# Tuning a nanobody against a 4-vinyl reductase domain

The target is a 4-vinyl reductase 4VR domain-containing protein from Gammaproteobacteria.

Target sequence: MYGVIFDFLRSYVIERHGGRDTWETLLNEAGIGYKVYFPVAQYPDEEIVTLATTAARMLKTPLPAVLEDFGHYAGPQLITYYDMFVRPEWRTFEVLENASARIHDAIHRYNPKRLPPKLVAERPEPNRLNLTYESERKLCMVAKGIIRGLKDHFGETVSIKETQCMHSGADCCRFELVRT

Starting nanobody, numbered sequentially along the chain: QVQLQESGGGLVQAGGSLRLSCAASGGTFRTLAMAWFRQAPGKAREFAAGIIWRSGLTDYEDSVKGRFTISRDNAKNTMYLQMNSLKPEDTAVYYCAAEALVFDEETDTISWTAYWGKGTQVTVSS

Here is the predicted structure of the unmutated complex.
């Protein structure tokens, strides 16, 4: 998980869940203490899961719901954060397709020892997109939330069907998107 | 190509102060974070202080905490390090580092990469 996602988690907690005091309490309750997440550095996926699990406990909210709500917040934040690289004609599908391609190229050029990109996009029809997200299964709800956040950001009607959700031990999440 | 230019190093007596600057320029880029690293004679390069560009959130190595203050000017793509209560053990070459998203017009690609300055010498005499 890239550090920029943790900075969005901080912003999410501050804006939606009780301010800086809640973020500081969350870090302490998670056993992390004071920490700064640097954007292009990678951190264990377990660390964001630990923070979200702790937040879910503190908010008395199911973990999957917290993860999806965070993803929904983070989607538009990513568009704003990378706006100079997002073409004005792009919508939900184009953002997802180009995120897959550009992340793959950047990882291999910048750090050739890193694993391949976790996100694969396939466009079988103009109004359909299939996504495969290879990650720890607990993160599928973040990815689903991000997709929801993007479609809402662009004002598009997109159905999201999660197929073969792998929260119980498999290595990927699959989404079938249909734009109407 | 992104370039980093450090300034403000020099010789100072123990207990004195210096202010370092690092400006990022060149190419099409967005700064994500900047940091100061330092390398004392015979030692590895070590993190001293860093700042997240979007949030302004800062982090410090324990030995400089409370004495050093990092700050930024977003409009100038410039980071500053105010170093107070300097000790002889702070003697090092101080390197500016930047993490950036960079657009490469020739390949039509975006990269995430770190850039380093040439370093500036800080010498603290007893």
């Amino acid at each position: 998980m890239y550090g920029v996602i943790f900075d969005f988690l901080r912003s999410y907690v501050i804006e939606r869940h009780g301010g800086r005091d809640t973020w500081e309490t969350l870090l302490n309750e998670a056993g992390i203490g004071y920490k700064v997440y640097f954007p292009v550095a990678q951190y264990p996926d377990e660390e964001i899961v630990t923070l979200a699990t702790t937040a879910a406990r503190m908010l008395k909210t199911p973990l999957p719901a917290v993860l999806e709500d965070f993803g929904h917040y983070a989607g538009p934040q990513l568009i704003t954060y990378y706006d100079m690289f997002v073409r004005p004609e792009w919508r939900t599908f184009e953002v997802l397709e180009n995120a897959s391609a550009r992340i793959h190229d950047a990882i291999h050029r910048y750090n050739p020892k890193r694993l391949p990109p976790k996100l694969v996009a396939e466009r079988p029809e103009p109004n359909r997109l299939n996504l495969t997200y290879e990650s720890e299964r607990k993160l599928c709800m973040v990815a689903k939330g991000i997709i929801r956040g993007l479609k809402d950001h662009f004002g598009e009607t997109v159905s999201i069907k999660e197929t073969q959700c792998m929260h119980s031990g498999a290595d990927c999440c699959r989404f079938e998107l249909v734009r109407t | 190509q992104v370039q980093l230019q450090e300034s403000g190093g020099g010789l100072v007596q123990a207990g004195g102060s210096l202010r370092l600057s690092c400006a990022a320029s060149g190419g099409t880029f967005r700064t994500l974070a900047m940091a100061w690293f330092r390398q004392a004679p015979g030692k590895a390069r070590e993190f001293a202080a860093g700042i997240i560009w979007r949030s302004g959130l800062t982090d410090y190595e324990d030995s400089v905490k409370g004495r050093f203050t990092i700050s930024r000017d977003n409009a100038k793509n410039t980071m500053y390090l105010q170093m107070n209560s300097l000790k002889p053990e702070d003697t090092a070459v101080y390197y500016c580092a930047a993490e950036a998203l960079v657009f490469d017009e020739e390949t039509d690609t975006i990269s995430w990469t770190a850039y380093w300055g040439k370093g500036t010498q800080v010498t603290v005499s007893s």

The structures and binding effects described here may be plausible, but all are computed, not measured.

## Step 1: I52W

I52W, in CDR2, ranks worse than the starting design, which remains the incumbent. The isoleucine rests against target V36 and F38, whereas the tryptophan variant cannot be placed reliably. An indole ring may be too large for this spot.

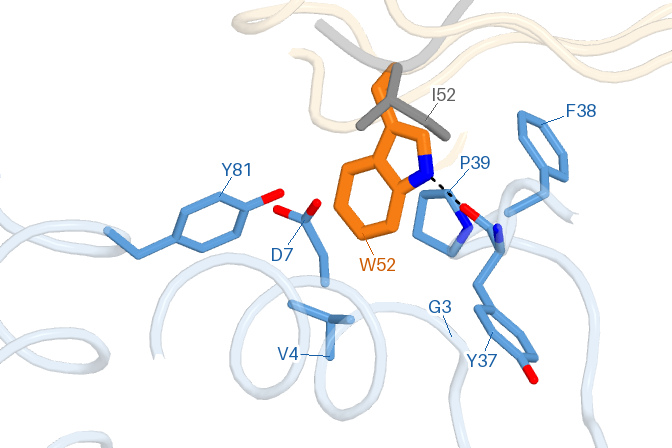
I52W beside target Y37, F38 and P39, with the old side chain gray, the new one orange and target residues blue. The close-ups each come from a single predicted structure, whose polar contacts are dashed; only those that persist from model to model count as bonds in the text.

## Step 2: R54K and E99F

Combining R54K in CDR2 with E99F in CDR3 is predicted to be deleterious, and both are dropped. R54 forms a salt bridge with target D7, hydrogen-bonds to S11 and lies against F8 and Y81. Binder E99 hydrogen-bonds to the backbone of target V40. The variant's pose is uncertain, but lysine offers fewer hydrogen-bonding options than arginine, and a phenyl ring offers none.

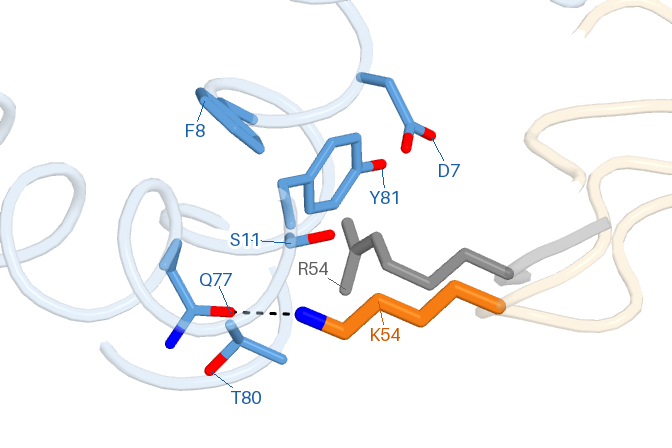
R54K with target D7, F8, S11 and Y81.

## Step 3: F103R and A114R

The CDR3 pair F103R and A114R ranks far better, and both enter the incumbent. Like the phenylalanine, binder R103 leans on target F85, but it adds a hydrogen bond to that residue's backbone. This may outweigh repulsion from the nearby target R87. Position 114 has no lasting target contact before or after. The contacts thus point to R103, though neither mutation is tested alone.

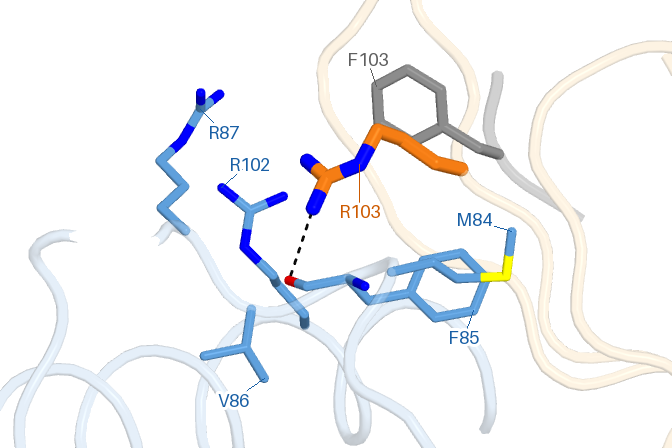
F103R with target M84, F85 and R87.

## Step 4: E99F and S111G

E99F with S111G, both in CDR3, ranks worse and is discarded. F99 still meets target V40 but loses the backbone hydrogen bond, a possible cause. Binder position 111 only grazes target A106 either way, although glycine could also loosen the loop.

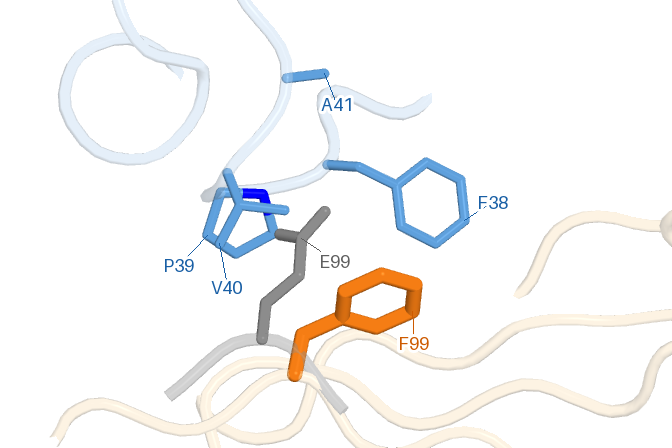
E99F with target F38, P39 and V40.

## Step 5: I52Y and L101P

I52Y in CDR2 plus L101P in CDR3 is predicted to be strongly deleterious, so the incumbent stands. No dependable binding mode emerges. Tyrosine again puts a large ring where isoleucine meets target V36 and F38. Proline restricts the backbone and removes a leucine nestled against target Y82 and F85. Either could be responsible.

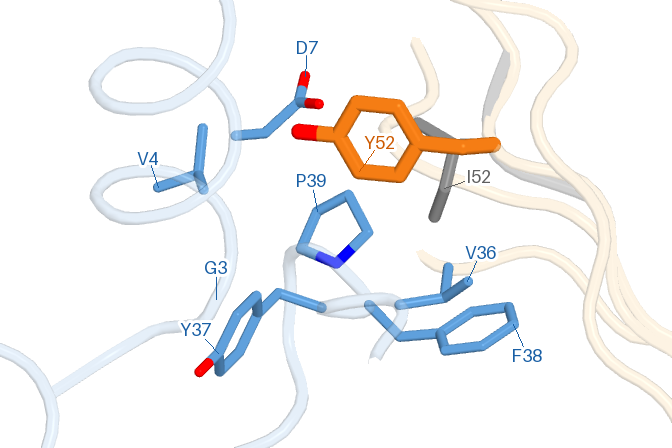
I52Y, laid onto the earlier design's pose, with target V36, F38 and P39.

## Step 6: L32F and S55P

Together, L32F in CDR1 and S55P in CDR2 rank far worse and are rejected. L32 fits against target P39, Y81 and Y82, while S55 just brushes target D7 and R10. The variant has no trustworthy pose. Crowding by phenylalanine and distortion of CDR2 by proline are both possible.

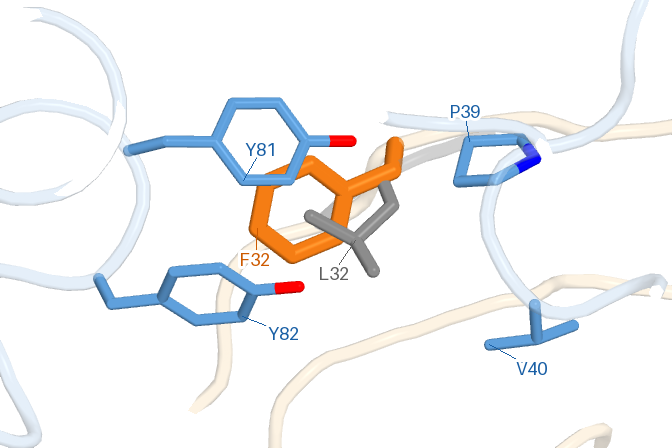
L32F with target P39, Y81 and Y82.

## Step 7: L57N and D108S

The variant with L57N in CDR2 and D108S in CDR3 ranks far worse, leaving the incumbent unchanged. N57 still touches target R10 and V36, but its amide is probably a poorer partner for valine than leucine is. Binder D108 forms salt bridges with target R87 and R102, and serine keeps neither. Both a nonpolar contact and a charge pairing may therefore suffer.

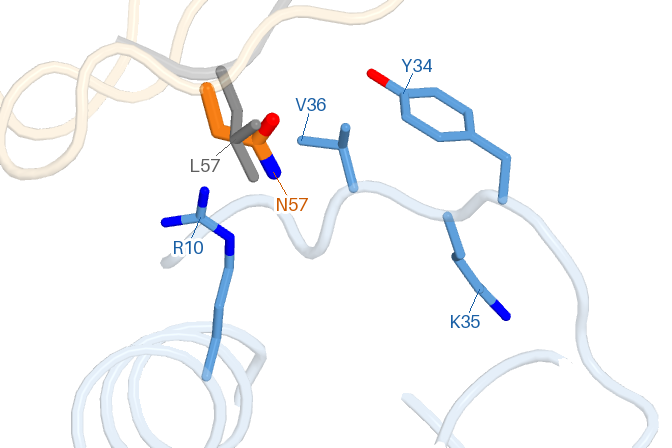
L57N with target R10, Y34 and V36.

## Step 8: T31R

T31R, in CDR1, is predicted to be deleterious and is not kept. The threonine skims target Y81, and the arginine finds no stable partner. Binder D59 and I110 lose contact with target F38 and R102, respectively, but the contacts do not show why.

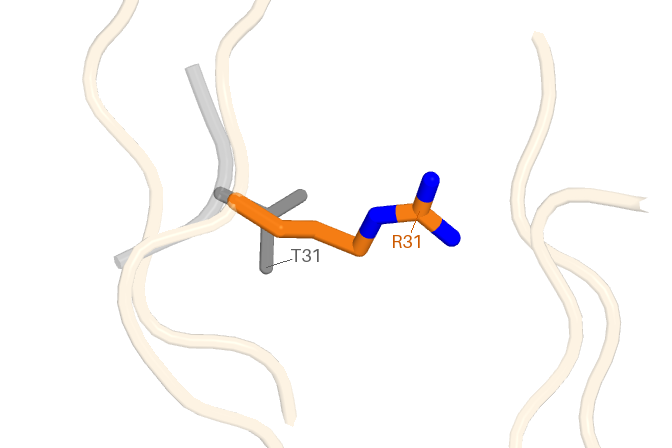
T31R, with no target residue close enough to be drawn.

## Step 9: S55N and E99L

Pairing S55N in CDR2 with E99L in CDR3 ranks far worse, and neither is retained. The complex cannot be modelled with confidence. Serine contributes little beside target D7 and R10, whereas leucine cannot reproduce the glutamate's hydrogen bond to target V40. That makes E99L a suspect, without isolating it.

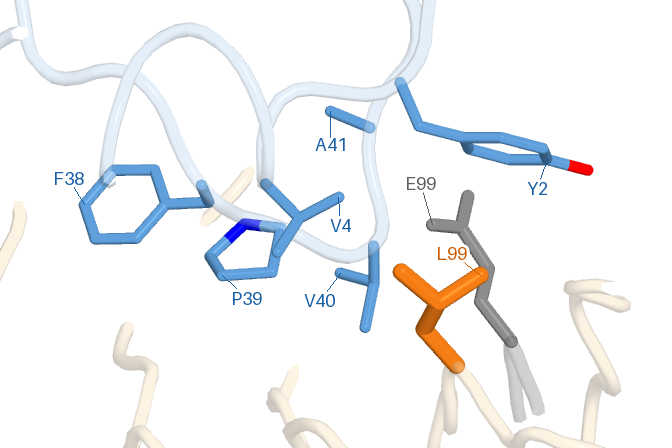
E99L with target F38, P39 and V40.

## Step 10: E99W

On its own, E99W in CDR3 ranks worse, so glutamate stays. Tryptophan touches target V40 without the backbone hydrogen bond. Binder F47, in the framework, also loses contact with target F38, and binder D59 with both V36 and F38. Every hydrophobic replacement at 99 appears in a lower-ranked variant, suggesting that this position prefers a polar group.

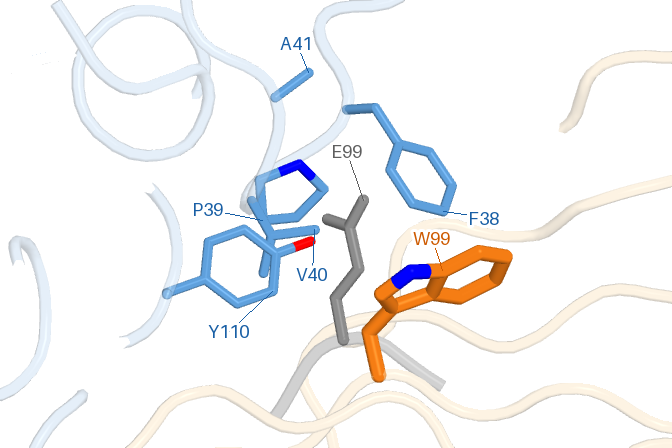
E99W with target F38, V40 and Y110.

## Step 11: S55N and T113I

S55N in CDR2 with T113I in CDR3 is predicted to be deleterious, and the incumbent holds. N55 turns a glancing contact with target D7 into a hydrogen bond, and I113 lies against target Y110 just as threonine does. These contacts do not explain the decline: an extra hydrogen bond is no guarantee of progress.

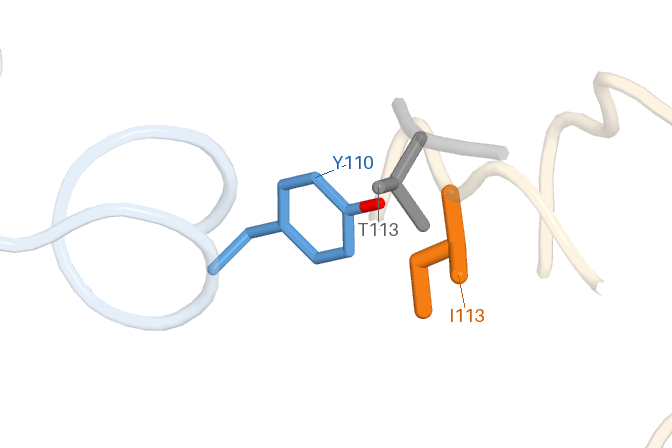
T113I with target Y110.

## Step 12: W112F

W112F, in CDR3, is predicted to be strongly beneficial and joins the incumbent. Tryptophan contacts target V4, V40 and I103. Phenylalanine keeps V40 and trades the others for Y82, A106, I107 and Y110, so the smaller ring seems to seat better in this hydrophobic cluster.

In CDR2, binder R54 and S55 gain hydrogen bonds to target Q77 and D7, respectively. Binder E99 loses its bond to the target V40 backbone, so that particular bond appears dispensable.

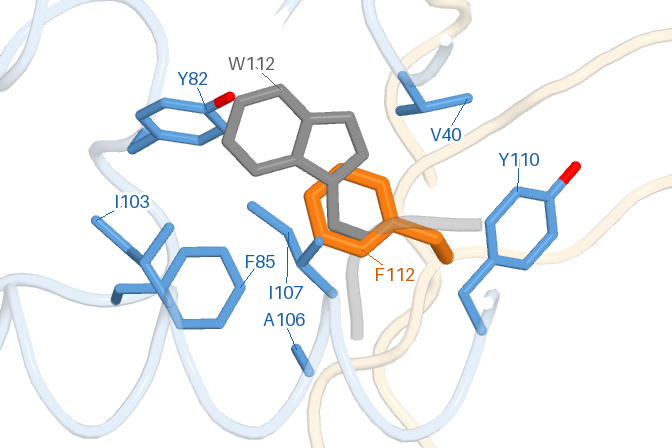
W112F with target V40, Y82, A106, I107 and Y110.

## Step 13: I52V and T58A

The CDR2 mutations I52V and T58A rank better, and both are carried forward. Valine gives up target V36 but keeps F38 and P39. A58 preserves the hydrogen bond to target Y34, which uses the binder's backbone and needs no hydroxyl. A compact residue at 52 is consistent with the poor showing of the aromatic variants, but the gain cannot be assigned to either mutation.

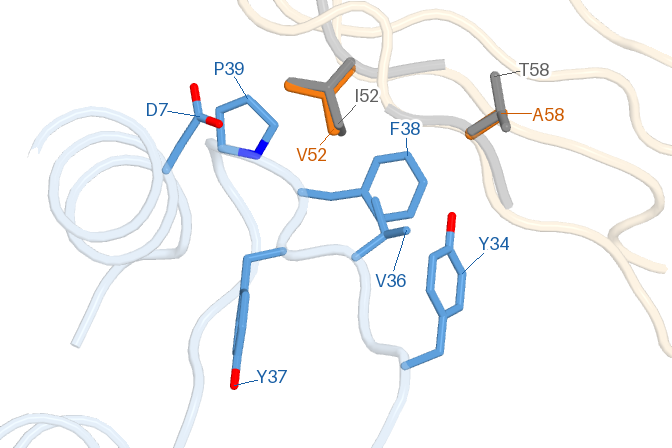
I52V and T58A with target Y34, V36, F38 and P39.

## Step 14: L32I and D59W

L32I in CDR1 combined with D59W in CDR2 ranks worse and is set aside. I32 adds target P39 to the existing Y81 contact, and W59 meets target V36 and F38 as aspartate does. However, binder L101 and F112 both lose target Y82. The larger hydrophobic surface may come at the cost of a good fit for CDR3.

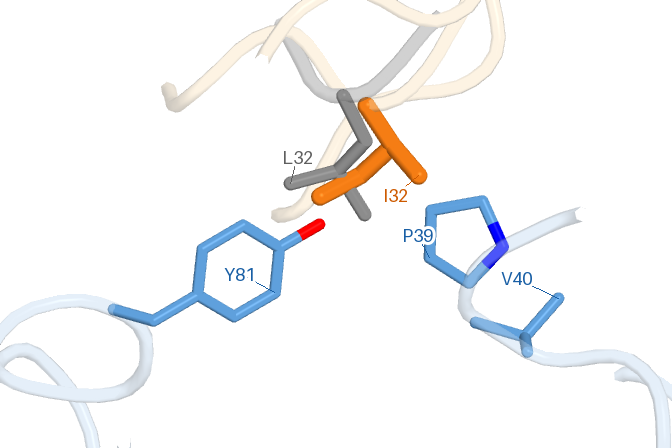
L32I with target P39, V40 and Y81.

## Step 15: R30Q and D59M

R30Q in CDR1 with D59M in CDR2 is predicted to be deleterious, so the incumbent remains. R30 hydrogen-bonds to the backbones of target T80 and Y81 and forms a salt bridge with D83. Glutamine keeps the Y81 bond and reaches F85, but loses the T80 bond and the salt bridge. M59 retains target F38 but not V36. Either set of losses could matter.

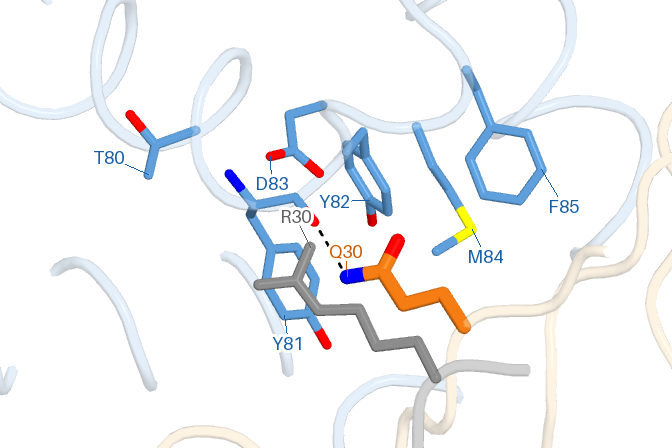
R30Q with target T80, Y81, D83 and F85.

## Step 16: R30I

Tested alone, R30I in CDR1 ranks worse and is not adopted. Isoleucine settles against target Y82, M84 and F85, but forfeits both backbone hydrogen bonds and the D83 salt bridge. Together with the glutamine variant, this suggests that a positive hydrogen-bond donor is worth more here than added nonpolar contact.

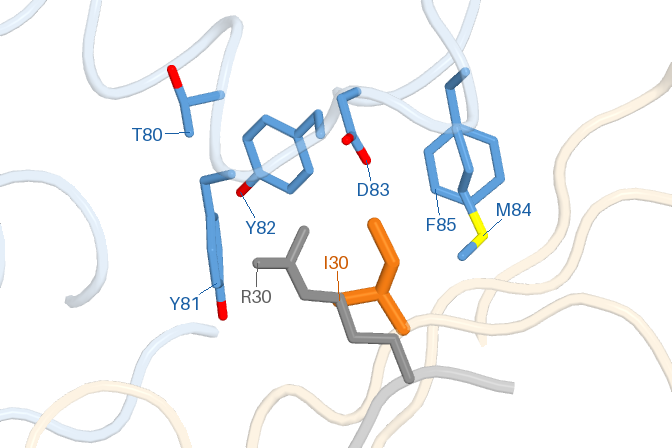
R30I with target Y82, D83, M84 and F85.

## What this target wants

The best design is the incumbent from step 13, carrying I52V, T58A, F103R, W112F and A114R. It ranks far better than the start, and its interface is predicted with confidence.

Final sequence: QVQLQESGGGLVQAGGSLRLSCAASGGTFRTLAMAWFRQAPGKAREFAAGIVWRSGLADYEDSVKGRFTISRDNAKNTMYLQMNSLKPEDTAVYYCAAEALVRDEETDTISFTRYWGKGTQVTVSS

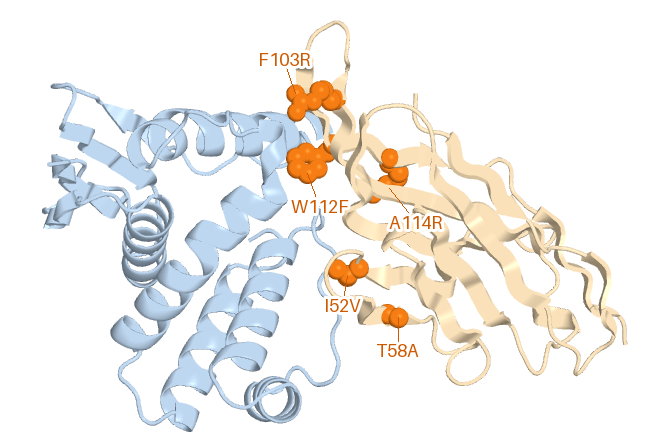
The final complex, with the target pale blue, the binder pale orange and side chains that differ from the start as orange spheres.

The predictions favor a hydrophobic center of carefully sized side chains. Phenylalanine at binder position 112, among target V40, Y82, A106, I107 and Y110, is the only improvement isolated to one mutation. Binder L101 and I110 cover target F85, L32 meets target Y81, and a compact aliphatic residue at 52 suits target F38 and P39, with binder L57 against target V36.

Around this center, they favor charged and polar partners. Binder R30 pairs with target D83 and the nearby backbone, while binder R54 engages target D7, S11 and Q77. Binder E99 ends up hydrogen-bonded to target Y110, and binder R103 to the backbone of target M84. Binder D59 and D108 also seem worth keeping, though both are changed only in pairs.

The predictions argue against large rings at binder position 52, hydrophobic residues at 99 and loss of the charge at 30. More tentatively, they disfavor prolines at 55 and 101. Against this target, fit and matched polar groups appear to count for more than extra bulk.